# An antibody Fv against a cyanobacterial low-complexity protein

A phenylalanine on a loop of the target, a low-complexity protein from Cyanobacteriota, lay nestled against the antibody's light chain (LC). The heavy chain (HC) reached across neighbouring loops to an acidic helical patch. All structures and binding effects described here were computed, not measured.

Target sequence: MSNANLSGANLSDTDLFGANLSGAYLSNADLRNAYLSCAYLSDANLSGVNLFDANLSDAIVVNALFGRNEGLTEDMKHDLEQRGAIFGDRPPVLTPH

Starting Fv: VH: QVHLQQSGAELMKPGASVKISCKATGYTFTLYALEWVKQRPGHGLEWLGEINPRNGRTHYNEKFKGKATFTTDTSSNTAYMQLSSLTSEDSAVYYCSRIFTLLGEAYWGQGTSVTVSS VL: DIVMTQATPSIPVTPGESVSISCRSNKSLPEDLAVRLLYWFLQRPGQSPRLLIFRASDRASGVPDRFSGSGSGTAFTLRISRVEAADVGIYFCLQRSSRRYTFGAGTKLELK

Folding the sequences together gives this model.
Amino acid sequence: MSNANLSGANLSDTDLFGANLSGAYLSNADLRNAYLSCAYLSDANLSGVNLFDANLSDAIVVNALFGRNEGLTEDMKHDLEQRGAIFGDRPPVLTPH
Amino acid sequence: QVHLQQSGAELMKPGASVKISCKATGYTFTLYALEWVKQRPGHGLEWLGEINPRNGRTHYNEKFKGKATFTTDTSSNTAYMQLSSLTSEDSAVYYCSRIFTLLGEAYWGQGTSVTVSS
Amino acid sequence: DIVMTQATPSIPVTPGESVSISCRSNKSLPEDLAVRLLYWFLQRPGQSPRLLIFRASDRASGVPDRFSGSGSGTAFTLRISRVEAADVGIYFCLQRSSRRYTFGAGTKLELK
């Protein structure tokens, strides 16, 4: 599934455990309740993705592009940015002191 | 720095219930599932299950379903495990853990000893 | 369910020796998934487990290069060259699968 075009896909409630989604195009996909634990999302485009109740525990998000995502709190966005995610709809977050 | 601080040792009678706490600091509590692990002398490590603190969703090892119950309090970044109907088989050290990450990190609480005396 | 077997429960060693610890699963996972989610831990007496190896062969931060991991499929090996006194303890493998963590029973490394 790396580099796959999944833009707008309905992936709600899908078990994506350990899935290789590196470089995937997921913009505007529905990932509600998706199980993304241990998934590789490096360089993926997740802009516009609905992430309500998605499990991103242990997911790799280096250089993954986020923005306009339902289901992410500000604290979760900050943590994802510290792990290398990029939020294209806001200024970069400073590193922790 | 990530830290998981567990409540202290418990000496319990058979048939009672016990609740163990695990306070998390140094990371975003609601982004990461938390695992519970049992260690009896001579029996190694057994995974009890996990909880997603964001929505309270749990997945239990079938062997421990009905024995262990997981909850969280996101306002205090604390996870709890309750063990019911205690027997001598429940005497063990219990850990809360983010067992590993794909980036080569692992975070374990210091362990909570539960002793069930006859 | 996945069962992880460490066939050797105890290995007596003399400092300076090299030792290998084996871990086998009863079921095949896709090779990429098995390797990515196979971990080794050391537990010293009275301590919580410490991560040594992740992704079957990658050393965790601060782990000396005399520890190495290898394997694929259903068979994995932890190698410790030039064992030191500080290496004594119990070594566990761990295989992660969807919504499950499975530990081996452990292999105790002890001084002769």

Numbering runs sequentially along each chain, and residues without an HC or LC label belong to the target. Each variant was made from, and compared with, the current lead, initially the starting Fv.

## The heavy chain between loops and helix

HC Arg54→Thr, in CDR-H2, was predicted to impair binding severely. Arginine had hydrogen-bonded to the backbone of Leu51, Ala54 and Gly71 and rested against Asp53 and Met76. Threonine could not be placed reliably, and probably lacked the reach and hydrogen-bond donors to span these loops.

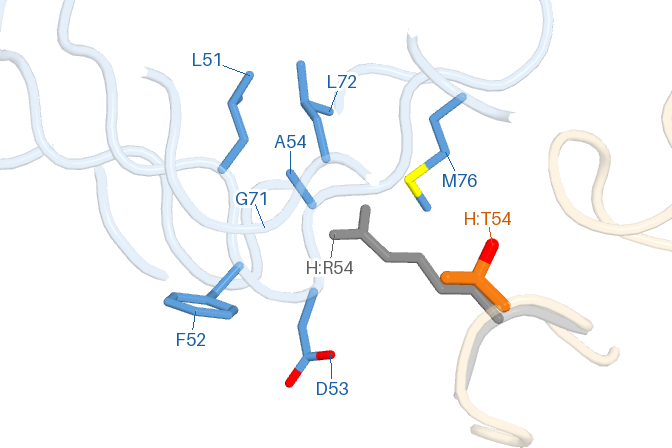
HC Arg54→Thr near Leu51, Ala54, Gly71 and Met76, with the old side chain gray, the new one orange and target residues blue. Each close-up shows one of several predicted models, with close polar atoms joined by dashes; the text counts only contacts that most of the models share.

For HC Leu102→Trp, in CDR-H3, the predicted effect was negative. Leucine had touched Cys38, Tyr40 and Ile60, whereas tryptophan lay against Arg83. The salt bridge from LC Arg96 to Asp58 also disappeared, suggesting that the bulky ring disturbed its surroundings.

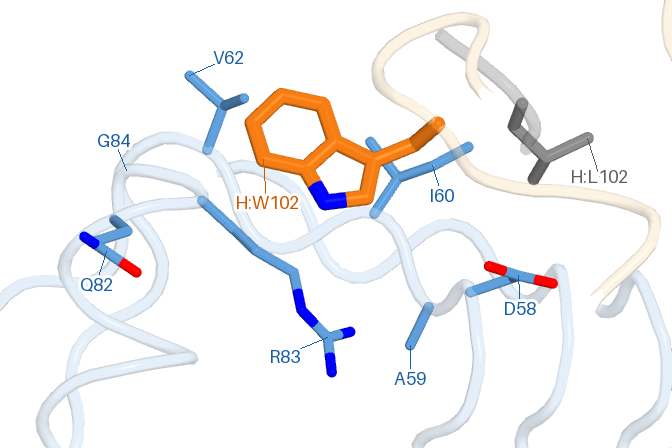
HC Leu102→Trp near Asp58, Ile60 and Arg83.

HC Thr28→Leu with HC Leu102→Asp was predicted to improve binding. In CDR-H1, leucine kept threonine's contacts with Asp75 and Asp79 and added the nonpolar Met76. Aspartate gave up the old packing and only grazed Asp58 and Ile60, but HC Arg98 gained a salt bridge and HC Thr101 a hydrogen bond, both to Asp58. Neither mutation could be credited alone, and both entered the current lead.

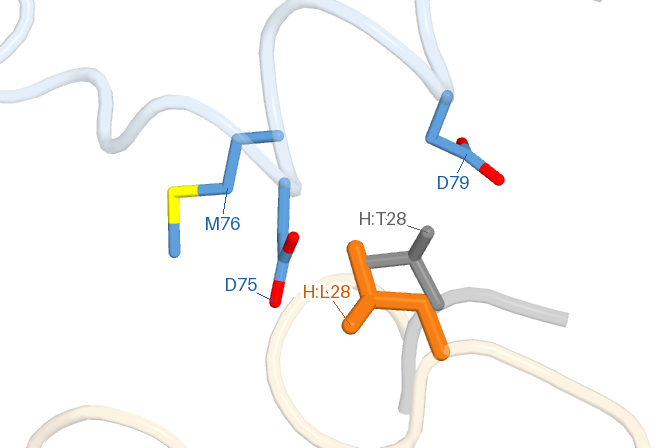
HC Thr28→Leu beside Asp75, Met76 and Asp79.

## Around Phe17 and Asp58

LC Ser98→Phe, in CDR-L3, left predicted binding essentially unchanged and was not kept. Serine had hydrogen-bonded to Asp15 and touched Phe17, while the new ring merely brushed Phe17. A salt bridge appearing between HC Arg57 and Asp13 may have offset the loss.

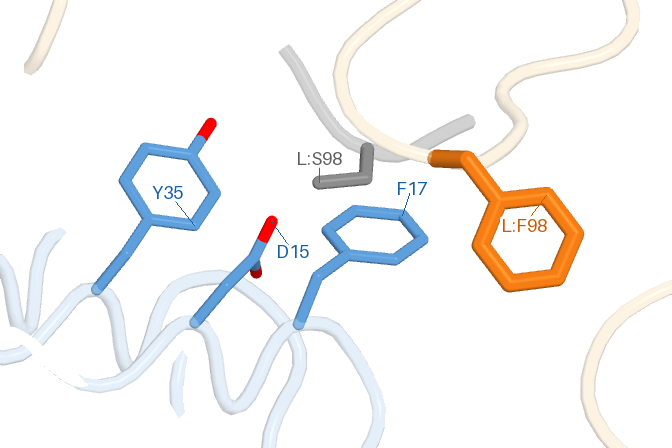
LC Ser98→Phe near Asp15, Phe17 and Tyr35.

With HC Thr101→Asn and HC Asp102→Met, the modelled interaction got weaker. Threonine had held Asp58 through backbone and side-chain hydrogen bonds, but asparagine scarcely reached it. Methionine packed against Asp58 and Ile60 more than aspartate had, while some CDR-H1 contacts with the helical patch faded. A looser hold on Asp58 was a plausible cause, although the mutations were not separated.

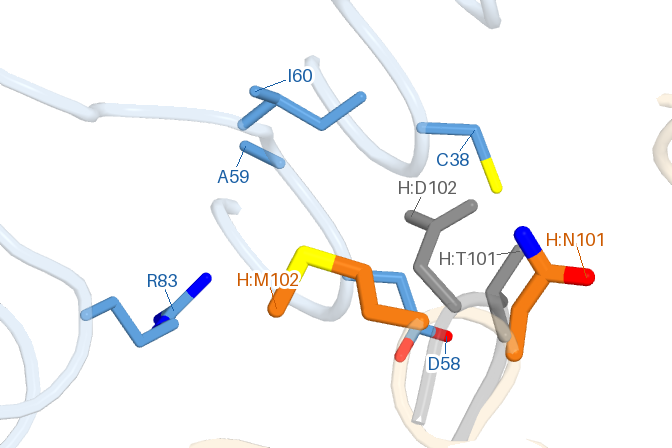
HC Thr101→Asn and HC Asp102→Met near Asp58, Ile60 and Arg83.

## The Met76 and Asn55 surfaces

HC Leu31→Phe, in CDR-H1, was predicted to strengthen binding. The ring retained leucine's contacts with Met76 and Asp79 and extended to Leu56 and Leu80, probably covering a hydrophobic patch more completely. It joined the current lead.

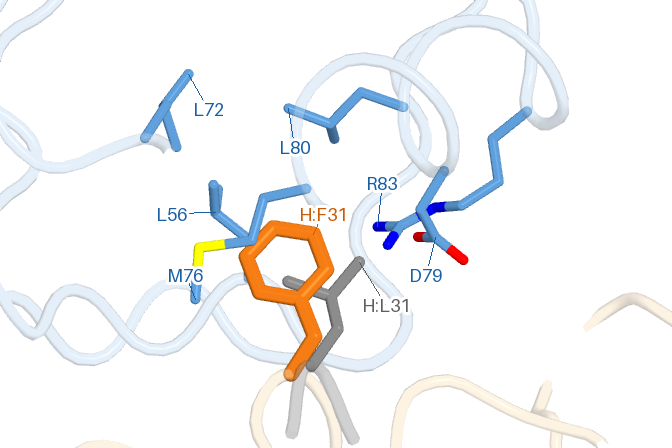
HC Leu31→Phe among Leu56, Leu72, Met76, Asp79 and Leu80.

HC Asn52→Leu, in CDR-H2, was predicted to boost binding greatly. Asparagine had only skimmed Asp53 and Asn55, whereas leucine settled against Asn55, and LC Arg96 gained a hydrogen bond to Tyr35. Replacing a poorly paired amide may have lowered the cost of shedding water, although these modest changes hardly explained so large an effect. The mutation was carried forward.

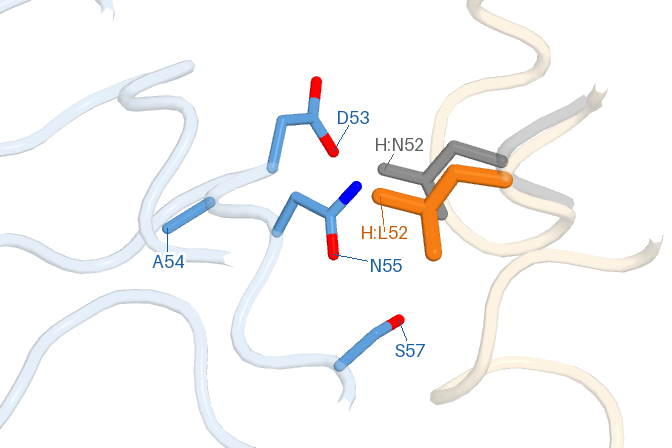
HC Asn52→Leu beside Asp53, Asn55 and Ser57.

HC Leu52→Ile was predicted to diminish binding. Isoleucine still met Asn55 and also touched Tyr35, while LC Arg99 lost its packing against Asp15. Since the isomers are similarly hydrophobic, branching close to the backbone may have made the poorer fit.

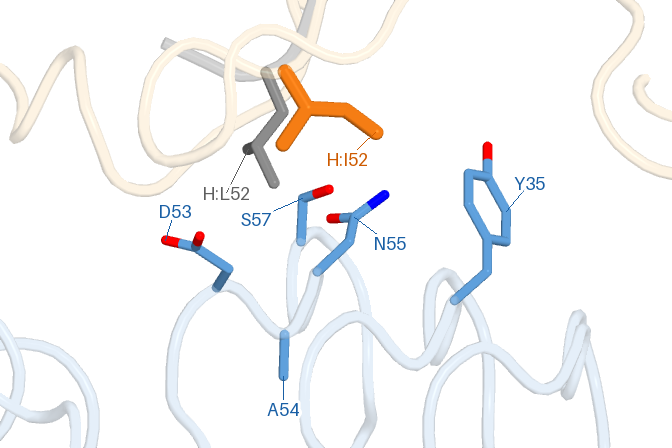
HC Leu52→Ile near Tyr35, Asp53 and Asn55.

## Around Ser57 and the interface margins

The predicted effect of HC Phe100→Leu, in CDR-H3, was negative. Neither side chain did more than graze Asp58, yet the HC Arg98 salt bridge and an HC Thr101 hydrogen bond to that residue were lost. The ring may have braced the loop that presented them.

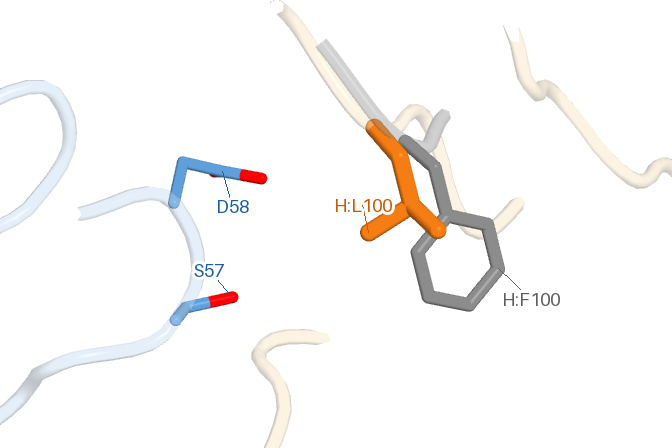
HC Phe100→Leu near Ser57 and Asp58.

HC Leu28→Thr with HC Ala33→Phe, both in CDR-H1, made the modelled interaction much weaker. The restored threonine exchanged Met76 for Asp79. Phenylalanine kept alanine's backbone hydrogen bond to Ser57 and pressed against Tyr35 and Asn55, while the links from HC Glu50 to Tyr35 and HC Arg57 to Asp13 broke. Crowding by the ring was plausible, but the reversion could also have contributed.

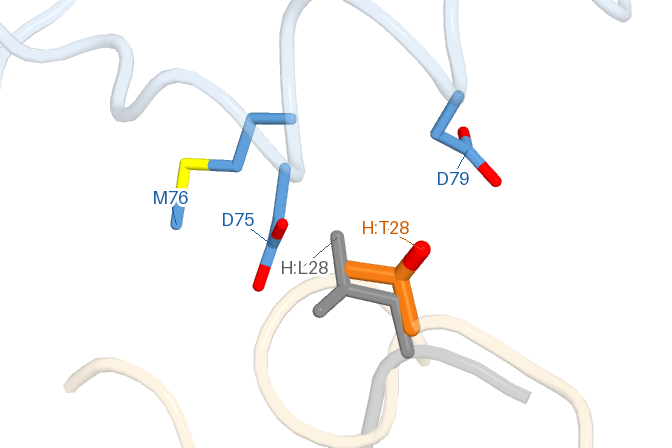
HC Leu28→Thr beside Asp75, Met76 and Asp79.

LC Val35→Ile, in CDR-L1, had a neutral predicted effect and was set aside. Neither residue touched the target consistently, so the extra carbon apparently had little to engage.

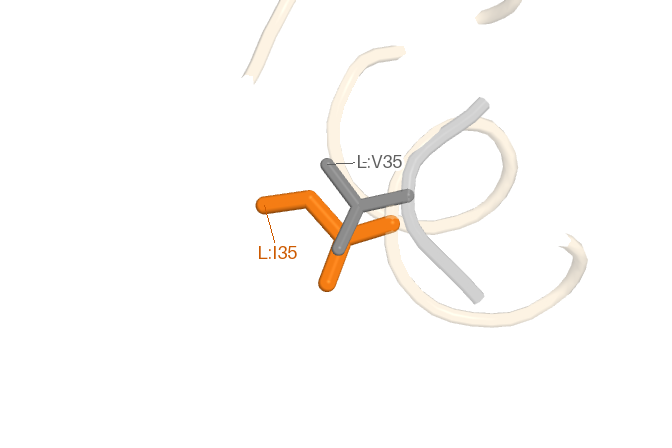
LC Val35→Ile, with no target residue close enough to be drawn.

HC Tyr32→Met with LC Asp32→Gly was predicted to weaken binding. In CDR-H1, tyrosine had packed against Ser57, Asp79 and Arg83 and hydrogen-bonded to the latter two; methionine kept only Ser57. In CDR-L1, glycine lacked the carboxylate that had bonded to Tyr40. Either loss could have been responsible.

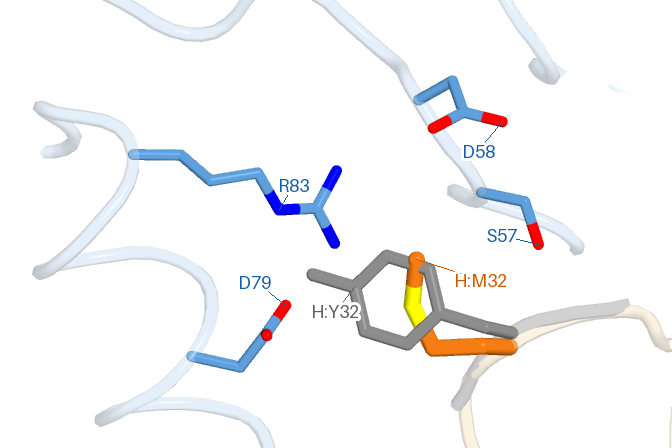
HC Tyr32→Met near Ser57, Asp79 and Arg83.

## Along the target's loops and back to the helix

HC Asn55→Val, in CDR-H2, was predicted to impair binding. Valine still touched Asp53 but could not reproduce asparagine's hydrogen bond to its backbone. Neighbouring HC Arg54 also lost its bond to Leu51, suggesting that the amide helped position it.

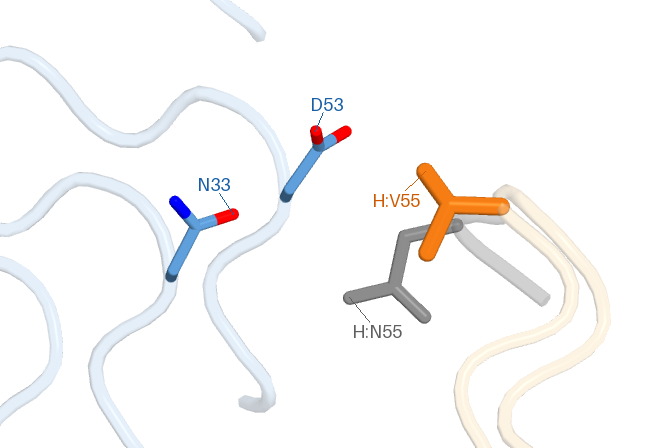
HC Asn55→Val near Asn33 and Asp53.

HC Thr101→Ser made no appreciable difference to predicted binding and was not adopted. Serine preserved the packing and backbone hydrogen bond with Asp58, though not the side-chain bond. That bond therefore seemed dispensable when a small residue kept the backbone in place.

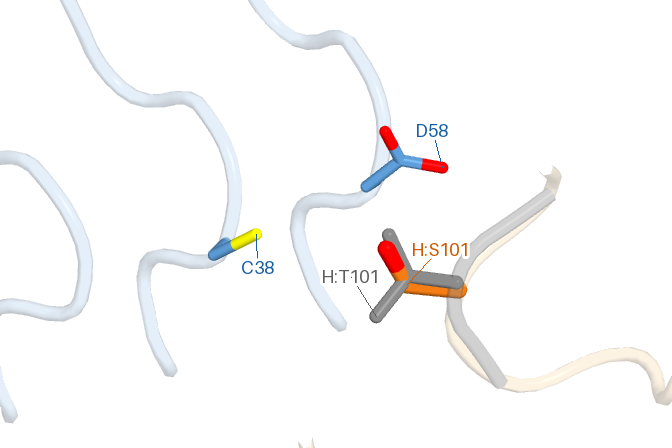
HC Thr101→Ser near Cys38 and Asp58.

The modelled interaction got weaker with HC Arg57→Asn and LC Arg36→Glu. In CDR-H2, asparagine could hydrogen-bond to Asn33 but gave up the salt bridge to Asp13. In CDR-L1, arginine had bonded to Tyr40 and the backbone of Cys38 and Asp58 while lying against Ile60; glutamate made no lasting contact. Removing positive charge probably suited this acidic surface poorly, though each mutation's share was unknown.

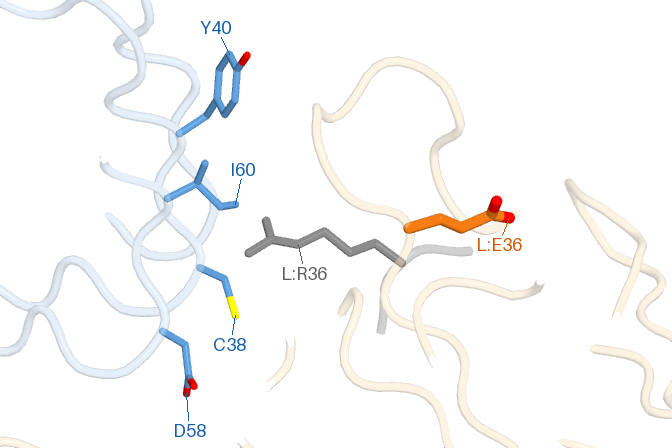
LC Arg36→Glu near Cys38, Tyr40, Asp58 and Ile60.

HC Phe31→Ile was predicted to diminish binding. Isoleucine kept Met76 and Asp79 and gained a backbone hydrogen bond to Ser57, but missed Leu56, Leu72 and Leu80, which the ring had covered. Like leucine, it appeared too small for the patch.

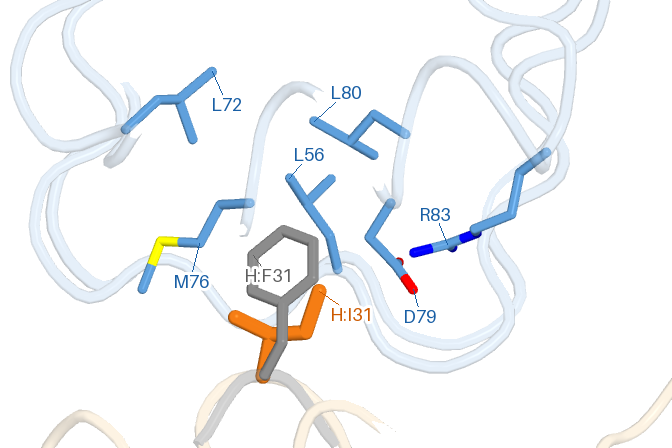
HC Phe31→Ile among Leu56, Leu72, Met76 and Leu80.

## What the target asks of a binder

The best design carried HC Thr28→Leu, Leu31→Phe, Asn52→Leu and Leu102→Asp, with the LC unchanged. It was predicted to bind far more strongly than the starting Fv, and its interface was modelled with confidence.

Final Fv: VH: QVHLQQSGAELMKPGASVKISCKATGYLFTFYALEWVKQRPGHGLEWLGEILPRNGRTHYNEKFKGKATFTTDTSSNTAYMQLSSLTSEDSAVYYCSRIFTDLGEAYWGQGTSVTVSS VL: DIVMTQATPSIPVTPGESVSISCRSNKSLPEDLAVRLLYWFLQRPGQSPRLLIFRASDRASGVPDRFSGSGSGTAFTLRISRVEAADVGIYFCLQRSSRRYTFGAGTKLELK

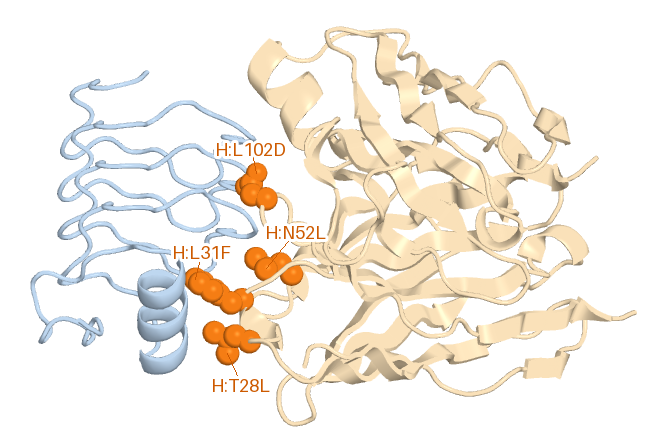
The final complex, with the target pale blue, the binder pale orange and side chains that differ from the start as orange spheres.

The predictions favor a phenylalanine at HC 31 to cover the hydrophobic patch around Met76, and a leucine at HC 52 against Asn55. Around this packing, they favor hydrogen-bond donors for the target's backbone, above all HC Arg54, supported by HC Asn55. At Asp58, they favor a small residue at HC 101 and the retention of HC Phe100, alongside salt bridges from HC Arg98 and LC Arg96.

Support for HC Leu28, Tyr32, Ala33, Arg57 and Asp102, and for LC Asp32 and Arg36, came only from paired mutations and is less certain. LC 35 and LC 98 tolerated the substitutions tried.

The predictions argue against shortening the contacting arginines, removing polar groups that have partners, placing tryptophan at HC 102, or using isoleucine at HC 31 or HC 52. Nonpolar side chains were favored only where their shape appeared to match the target's surface.